# Editing a minibinder against a bacterial methyltransferase

Our target was a bacterial type 11 methyltransferase. Its site consisted mostly of loops, with aromatic side chains and histidines set among charged residues.

Target sequence: MLKEVGRKVIPLSIARPLQGIVNLSKPERHECNLCGHSGRFLPFGSPPRRGAACAKCDSKERHRLVALWVNDNASVVDGARILHFAPERFLESVFRSRAGEYRSADLFPGAAEIVLNIESIDLPDESVDLVVCAHVLEHVDDGKALREIHRILAPGGRALLLFPIVEGWDHTYENPAHTSTADRIRYFGQADHVRMFGRDVRDRIAEAGFTLTEFTAEEPNVARYGLLRGEKIFIATKDA

The starting binder, 68 residues long: MKYKTIEMKDDKGDDVEVFFFRINGRVFVALYKDGIYRIYERYGISDKLFLDEFDTLDEVKEFLKQYQ

Predicted complex (target, then binder):
């Protein structure tokens, strides 16, 4: 039993952050609209994106983008019945503080407050005012998920949808090697996304009955808050 | 320290046991396969950060105490 001490002179968790710091000859400087930090932002991701993470609170581009939308749309968020799929602490803190009722949901027990399958949501019709759904739809049957989100939203309710999109593609690509029903949700990097959305994701959202608007990361906010240029929140509204 | 576990198949069809720890709003995922626990912090579904690996669940729990 000698393996653990002798083999961990520099643990991977330490070596990887040190490698990132060494690669940062000119750190990005931004304002974090979640924690108020003004200064250095750090790379994050594989491959790393420069200026992706707030050096103080560790928020990422998408968290700061959503916070901007929330600040612009307080009347939609304040007092709302909010359901948040695949919760992230940064978004949870923003929505929970404003909601009339906040619940987090995940397919896997222990990952959120309640266990729900987004493809078949065990909640009543028209029982939710706002759904937050970041980077989930590329992992599930998005048609079923979108129809279920539409069903549970009250009239005039909204879903905030974030997902990777290739604007150069007319049509969404679905990876046929990952068609197994049991394997469609991947949290752990064992496979690529089931689906990579093209521009037609807008048609898919509309087909579920939504009116769609988009909130896009653009200047001057990209430079100020360290956003990912061109990243979008797709805001799907259920007609009143 | 509370956690939940589920058994899954990975992309190659191999058995994997998955542990979810929720600590102060952070979600940690331990994947157990072939005698090794690999620990990640999950930032939603799409982003995760590898943190460390251990031979036992008790070591995982001890490591995660820094986030309590």
């Amino acid at each position: 039993m000698l393996k653990e001490v002798g083999r961990k002179v520099i643990p991977l968790s330490i070596a990887r952050p040190l490698q990132g710091i060494v690669n940062l000859s000119k750190p990005e400087r931004h304002e974090c609209n979640l924690c108020g930090h003004s200064g250095r932002f750090l790379p994050f991701g594989s491959p790393p994106r420069r200026g992706a993470a707030c050096a103080k609170c560790d928020s990422k581009e998408r968290h700061r983008l959503v916070a901007l939308w929330v600040n612009d749309n307080a009347s939609v968020v304040d007092g709302a019945r909010i359901l948040h799929f695949a919760p992230e602490r940064f978004l949870e803190s923003v929505f929970r503080s404003r909601a009339g009722e906040y619940r987090s949901a995940d397919l896997f027990p222990g990952a959120a407050e309640i266990v729900l399958n987004i493809e078949s949501i065990d909640l009543p019709d028209e029982s939710v005012d706002l759904v937050v759904c970041a980077h989930v739809l590329e992992h599930v049957d998005d048609g079923k998920a979108l129809r279920e989100i539409h069903r549970i939203l009250a009239p005039g309710g909204r879903a905030l949808l974030l997902f990777p999109i290739v604007e150069g593609w007319d049509h969404t690509y679905e990876n046929p090697a990952h068609t197994s029903t049991a394997d469609r949700i991947r949290y752990f990097g064992q496979a690529d996304h089931v689906r990579m959305f093209g521009r037609d994701v807008r048609d898919r959202i509309a087909e579920a009955g939504f009116t769609l608007t988009e909130f896009t990361a653009e200047e001057p906010n990209v430079a100020r808050y360290g956003l990912l240029r061109g990243e979008k929140i797709f805001i799907a509204t259920k007609d009143a | 320290m509370k956690y939940k576990t589920i058994e899954m198949k990975d992309d190659k069809g191999d058995d994997v046991e998955v542990f979810f720890f929720r600590i102060n709003g952070r979600v940690f995922v331990a994947l157990y396969k072939d005698g090794i626990y690999r620990i990640y912090e999950r930032y939603g579904i799409s982003d995760k950060l590898f943190l460390d690996e251990f031979d036992t669940l008790d070591e995982v729990k001890e490591f995660l105490k820094q986030y309590q």

Every structure and binding change here was computed from predicted interfaces, and none was measured. Each step edited the best binder so far, which we will call the baseline.

## Leucine in place of Phe20

We began on the binder's second strand, where Phe20 lay against target Phe108, Gly110, Ala111 and Phe188. The edit was predicted to impair binding. Leucine kept only the Ala111 contact, suggesting that it could not span this patch as the broad ring had.

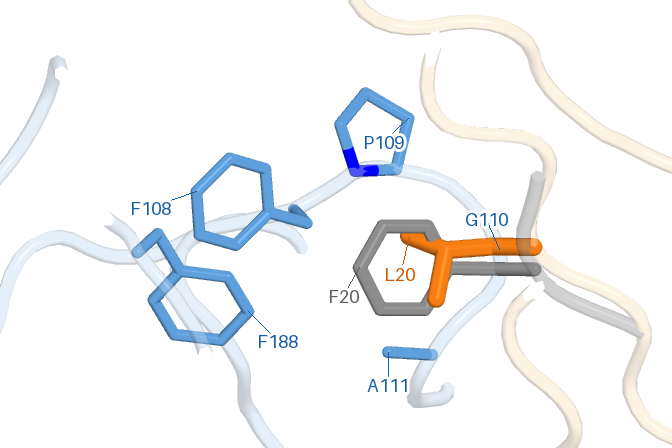
Leucine (orange) in place of Phe20 (gray), with target residues, including Phe108, Ala111 and Phe188, in blue. The close-ups each come from a single predicted structure, whose polar contacts are dashed; some don't hold up in repeat predictions, and the text doesn't count them.

## Asparagine in place of Asp10, isoleucine in place of Val27, phenylalanine in place of Arg42

Asp10 had no steady partner, Val27 touched target Ala111, and Arg42 formed a salt bridge with target Asp106. This variant ranked far lower and could not be placed confidently on the target. Losing the bridge was a plausible cause, though the edits were not separated.

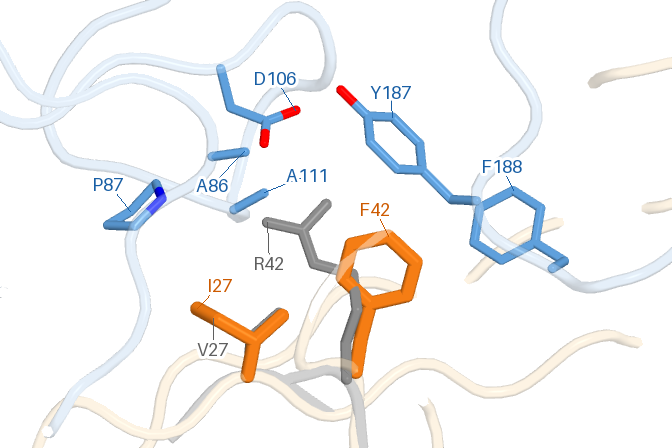
Phenylalanine in place of Arg42 and isoleucine in place of Val27, overlaid near target Asp106 and Ala111.

## Threonine in place of Gly44, glutamate in place of Asp47, leucine in place of Lys48

Gly44 grazed target Ala86 and Glu88, and Asp47 hardly reached target Arg62. Lys48 rested on target Phe188 and hydrogen-bonded to its backbone. The trio scored above the baseline and replaced it.

Thr44 now met target His135, Leu48 met target Gly189, and Glu47 touched target Phe44 while bridging to Arg62. Glutamate's extra reach and threonine's added bulk may both have helped.

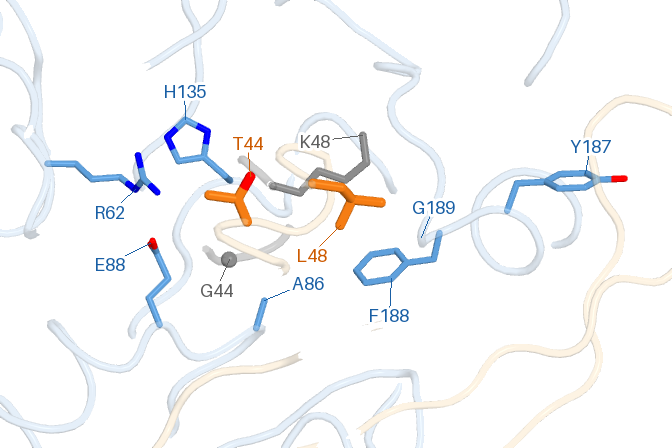
Leucine in place of Lys48 and threonine in place of Gly44, with target His135, Phe188 and Gly189.

## Methionine in place of Phe20, proline in place of Arg22, tryptophan in place of Tyr43

Phe20 covered the target's Phe108 loop, and Arg22 paired with target Glu92. Tyr43 touched target Phe44 and hydrogen-bonded to target Asp58. The design scored far below the baseline, with no reliable pose. Proline removed a charge and tends to disrupt strands, but the other edits could have contributed.

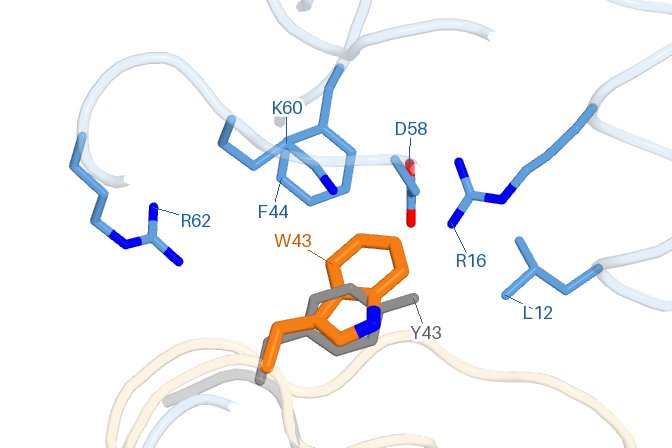
Tryptophan in place of Tyr43, near target Phe44, Asp58, Lys60 and Arg62.

## Leucine in place of Met8, alanine in place of Arg22, glutamate in place of Leu49

Met8 contacted target Phe108 and Arg186, Arg22 bridged to target Glu92, and Leu49 had no regular partner. These edits were predicted to impair binding severely. The pose was uncertain, so we can only suspect the removal of Arg22, which this step shared with the previous one.

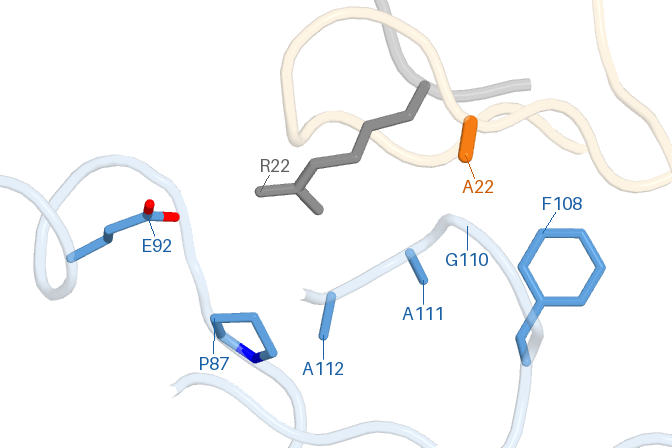
Alanine in place of Arg22, with target Glu92 and Ala112.

## Glutamate in place of Tyr43

Recall that this tyrosine engaged target Phe44 and Asp58. The edit was predicted to improve binding and was carried forward.

Glu43 still touched Phe44 and formed salt bridges with target Lys60 and Arg62, while binder Leu49 also settled against Phe44. Pairing an acid with those two basic residues apparently outweighed the nearby negative charge of target Glu88 and the loss of binder Glu47's own bridge to Arg62.

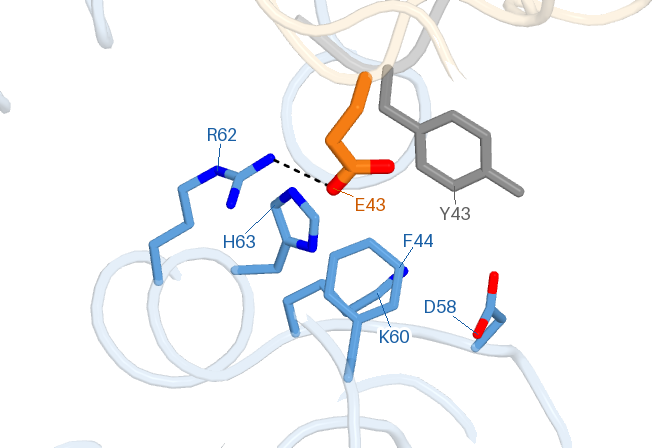
Glutamate in place of Tyr43, beside target Phe44, Lys60 and Arg62.

## Arginine in place of Val18, isoleucine in place of Phe21, alanine in place of Glu47

The old residues only brushed target Phe188, Gly110 and Phe44, respectively. The variant ranked lower. Arg18 reached target Phe108 and the backbone of target Arg186, but the pose shifted, and binder Lys4, Ile6 and Phe20 each lost some packing. Those losses probably outweighed the gains.

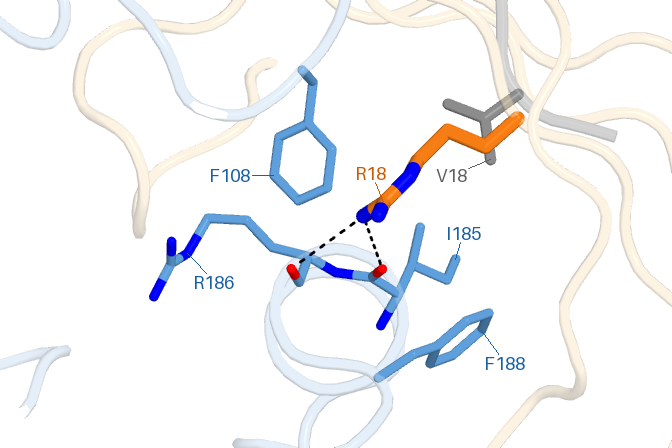
Arginine in place of Val18, with target Phe108, Arg186 and Phe188.

## Leucine in place of Val18, tyrosine in place of Leu51, isoleucine in place of Glu53

Val18 skimmed target Phe188, and the other two made no lasting contact. This design scored below the baseline. The new side chains made glancing contacts at most, while binder Phe20 lost target Phe188 and binder Glu43 lost target Phe44, which may explain the drop.

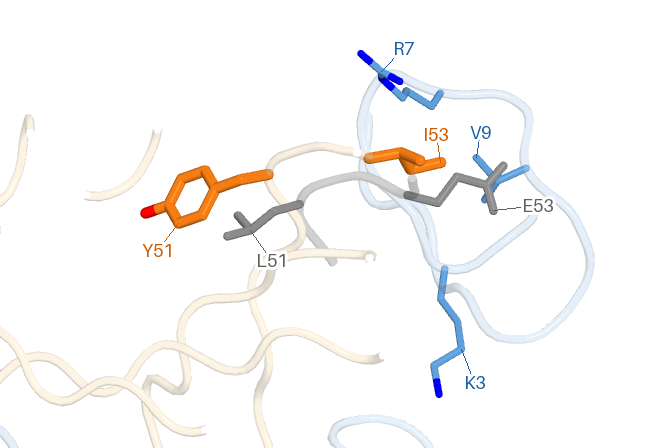
Tyrosine in place of Leu51 and isoleucine in place of Glu53, with target Lys3, Arg7 and Val9.

## Glutamate in place of Lys12

Lys12 sat in a binder loop without a steady partner. The variant ranked about level, and the baseline stayed. Although the pose shifted, glutamate found no partner either, so charge here seemed to matter little.

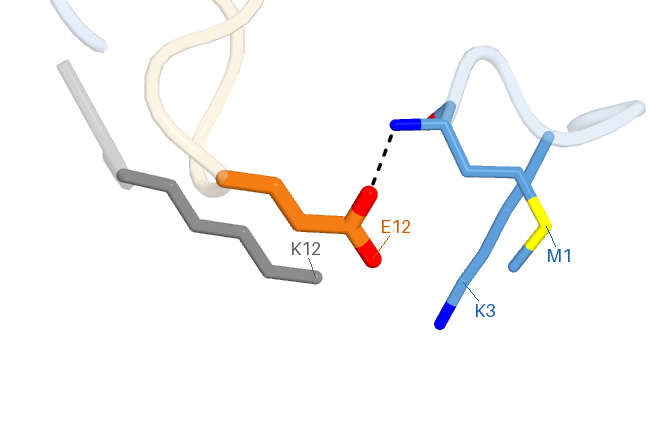
Glutamate in place of Lys12, with target Met1 and Lys3.

## Lysine in place of Arg22

Besides bridging to target Glu92, Arg22 touched target Ala112 and hydrogen-bonded to the backbone of target Ala111. The edit was predicted to impair binding.

Lysine kept both polar interactions but lost Ala112. The pose moved, and binder Phe20 and Thr44 lost some packing. Arginine's size and shape therefore seemed to matter along with its charge.

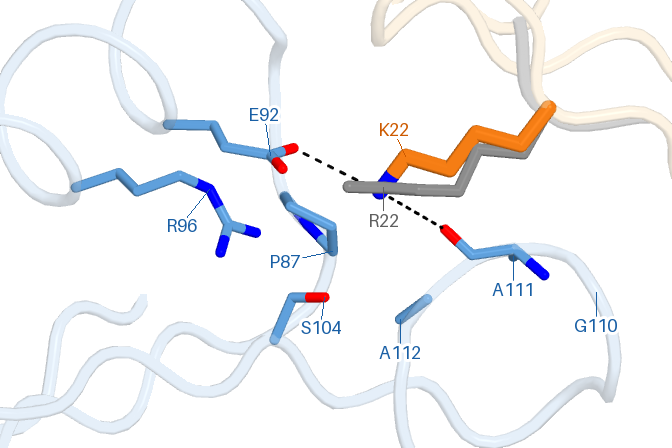
Lysine in place of Arg22, beside target Glu92, Ala111 and Ala112.

## Leucine in place of Ile45, phenylalanine in place of Leu48, aspartate in place of Leu49

Ile45 leaned on target His139 and Leu49 on target Phe44, while Leu48 had no steady contact in this baseline. The combination ranked lower.

In a shifted pose, Leu45 added target Ala86 and Val136, and Phe48 reached target Ile185 and Phe188. However, binder Met8 and Phe20 lost Phe188, and binder positions 43 and 49 lost Phe44. The new packing apparently did not repay the old.

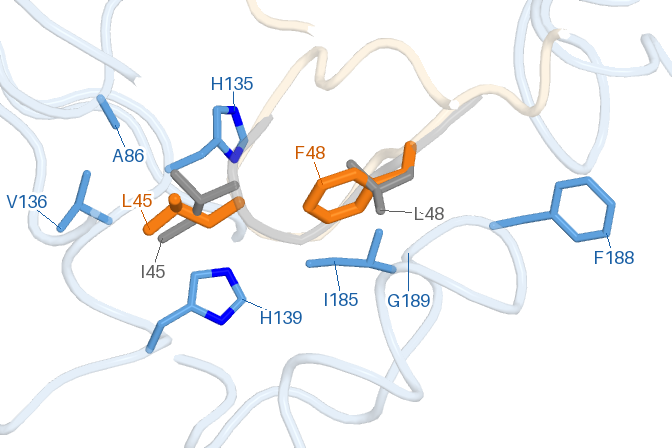
Leucine in place of Ile45 and phenylalanine in place of Leu48, with target Val136, His139 and Phe188.

## Lysine in place of Asp11, lysine in place of Leu31, valine in place of Ile39

None of the old residues touched the target consistently. This variant ranked higher and became the baseline.

The pose shifted, with Lys11 against target Gln190, Lys31 grazing target Phe188, and Val39 still unengaged. Exchanging an acid for a base near target Asp192 might have helped, but no single edit could be credited.

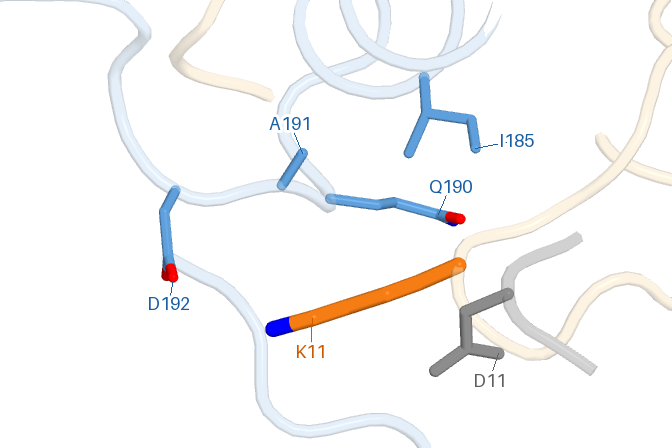
Lysine in place of Asp11, overlaid near target Gln190 and Asp192.

## Aspartate in place of Asn24, isoleucine in place of Arg42, phenylalanine in place of Leu48

Asn24 brushed target Arg89, Arg42 paired with target Asp106, and Leu48 now rested on target Phe188. The design scored far below the baseline and had no trustworthy pose. As before, a large drop accompanied a hydrophobic replacement for Arg42, implicating its salt bridge without isolating it.

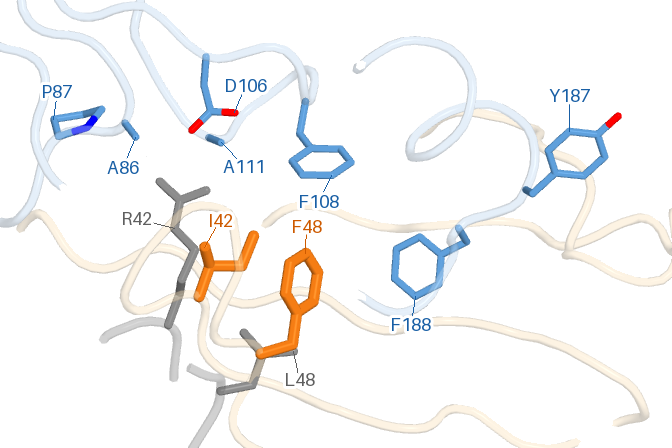
Phenylalanine in place of Leu48 and isoleucine in place of Arg42, with target Asp106 and Phe188.

## Tyrosine in place of Phe21, lysine in place of Arg22, asparagine in place of Glu47

Phe21 skimmed target Gly110, Arg22 engaged target Glu92 and Ala112, and Glu47 lay against target Phe44. The variant ranked lower. Lysine again kept the bridge but lost Ala112, Tyr21 and Asn47 made only faint contact, and binder Glu43 lost its bridge to target Lys60. Several small losses probably added up.

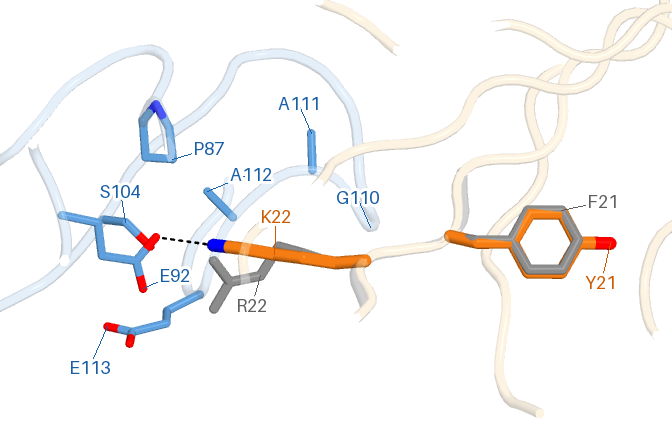
Lysine in place of Arg22 and tyrosine in place of Phe21, with target Glu92, Gly110 and Ala112.

## Valine in place of Ile45, aspartate in place of Ser46, lysine in place of Leu48

Ile45 contacted target Val136 and His139, Ser46 hydrogen-bonded to that histidine, and Leu48 touched target Phe188. The edits were predicted to impair binding greatly.

Val45 lost Val136, Asp46 hydrogen-bonded to target His193 instead, and Lys48 kept Phe188. Binder Glu43 and Leu49 also came off target Phe44, suggesting that the disturbance spread beyond the edited residues.

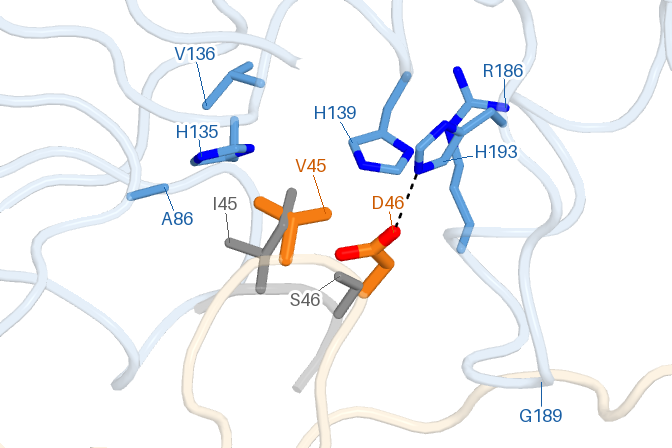
Valine in place of Ile45 and aspartate in place of Ser46, with target Val136, His139 and His193.

## Tyrosine in place of Ile6

On the binder's first strand, Ile6 sat against target Phe108. The variant scored below the baseline. Tyrosine touched the same ring in a shifted pose, so the contacts did not explain the result.

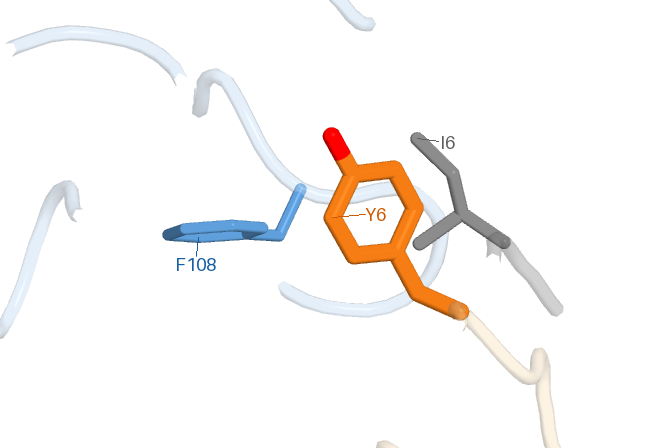
Tyrosine in place of Ile6, beside target Phe108.

## The final design and what the target favored

The best design came from step twelve and ranked far higher than the start. It carried Lys11, Lys31, Val39, Glu43, Thr44, Glu47 and Leu48.

Final sequence: MKYKTIEMKDKKGDDVEVFFFRINGRVFVAKYKDGIYRVYERETISELLFLDEFDTLDEVKEFLKQYQ

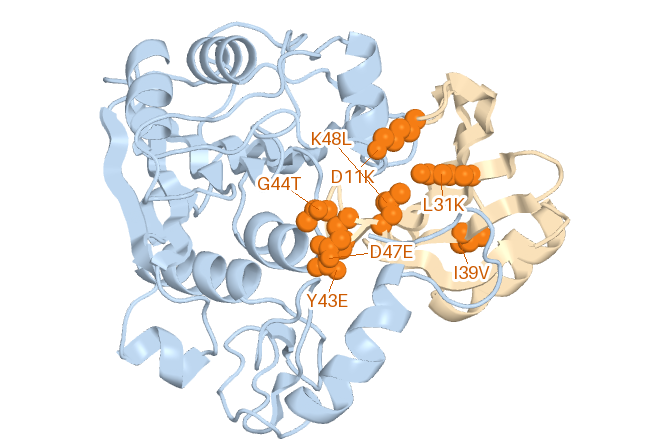
The final complex, with the target pale blue, the binder pale orange and the changed side chains as orange spheres.

So what did this target want? The predictions favored matched charges: binder Arg22 facing target Glu92, binder Arg42 facing target Asp106, and binder Glu43 facing target Lys60 and Arg62. Glu43 was the only gain traced to a single edit.

They also favored an aromatic ring at binder position 20, spanning target Phe108 and Phe188, and isoleucine over tyrosine at position 6. With less certainty, because these edits came in groups, they favored binder Thr44 against target His135, binder Ile45 and Ser46 against target His139, and binder leucines 48 and 49 against target Phe188 and Phe44, respectively.

The predictions argued against shrinking binder Phe20, replacing either bridging arginine, or adding new contacts at the expense of packing on target Phe44 and Phe188.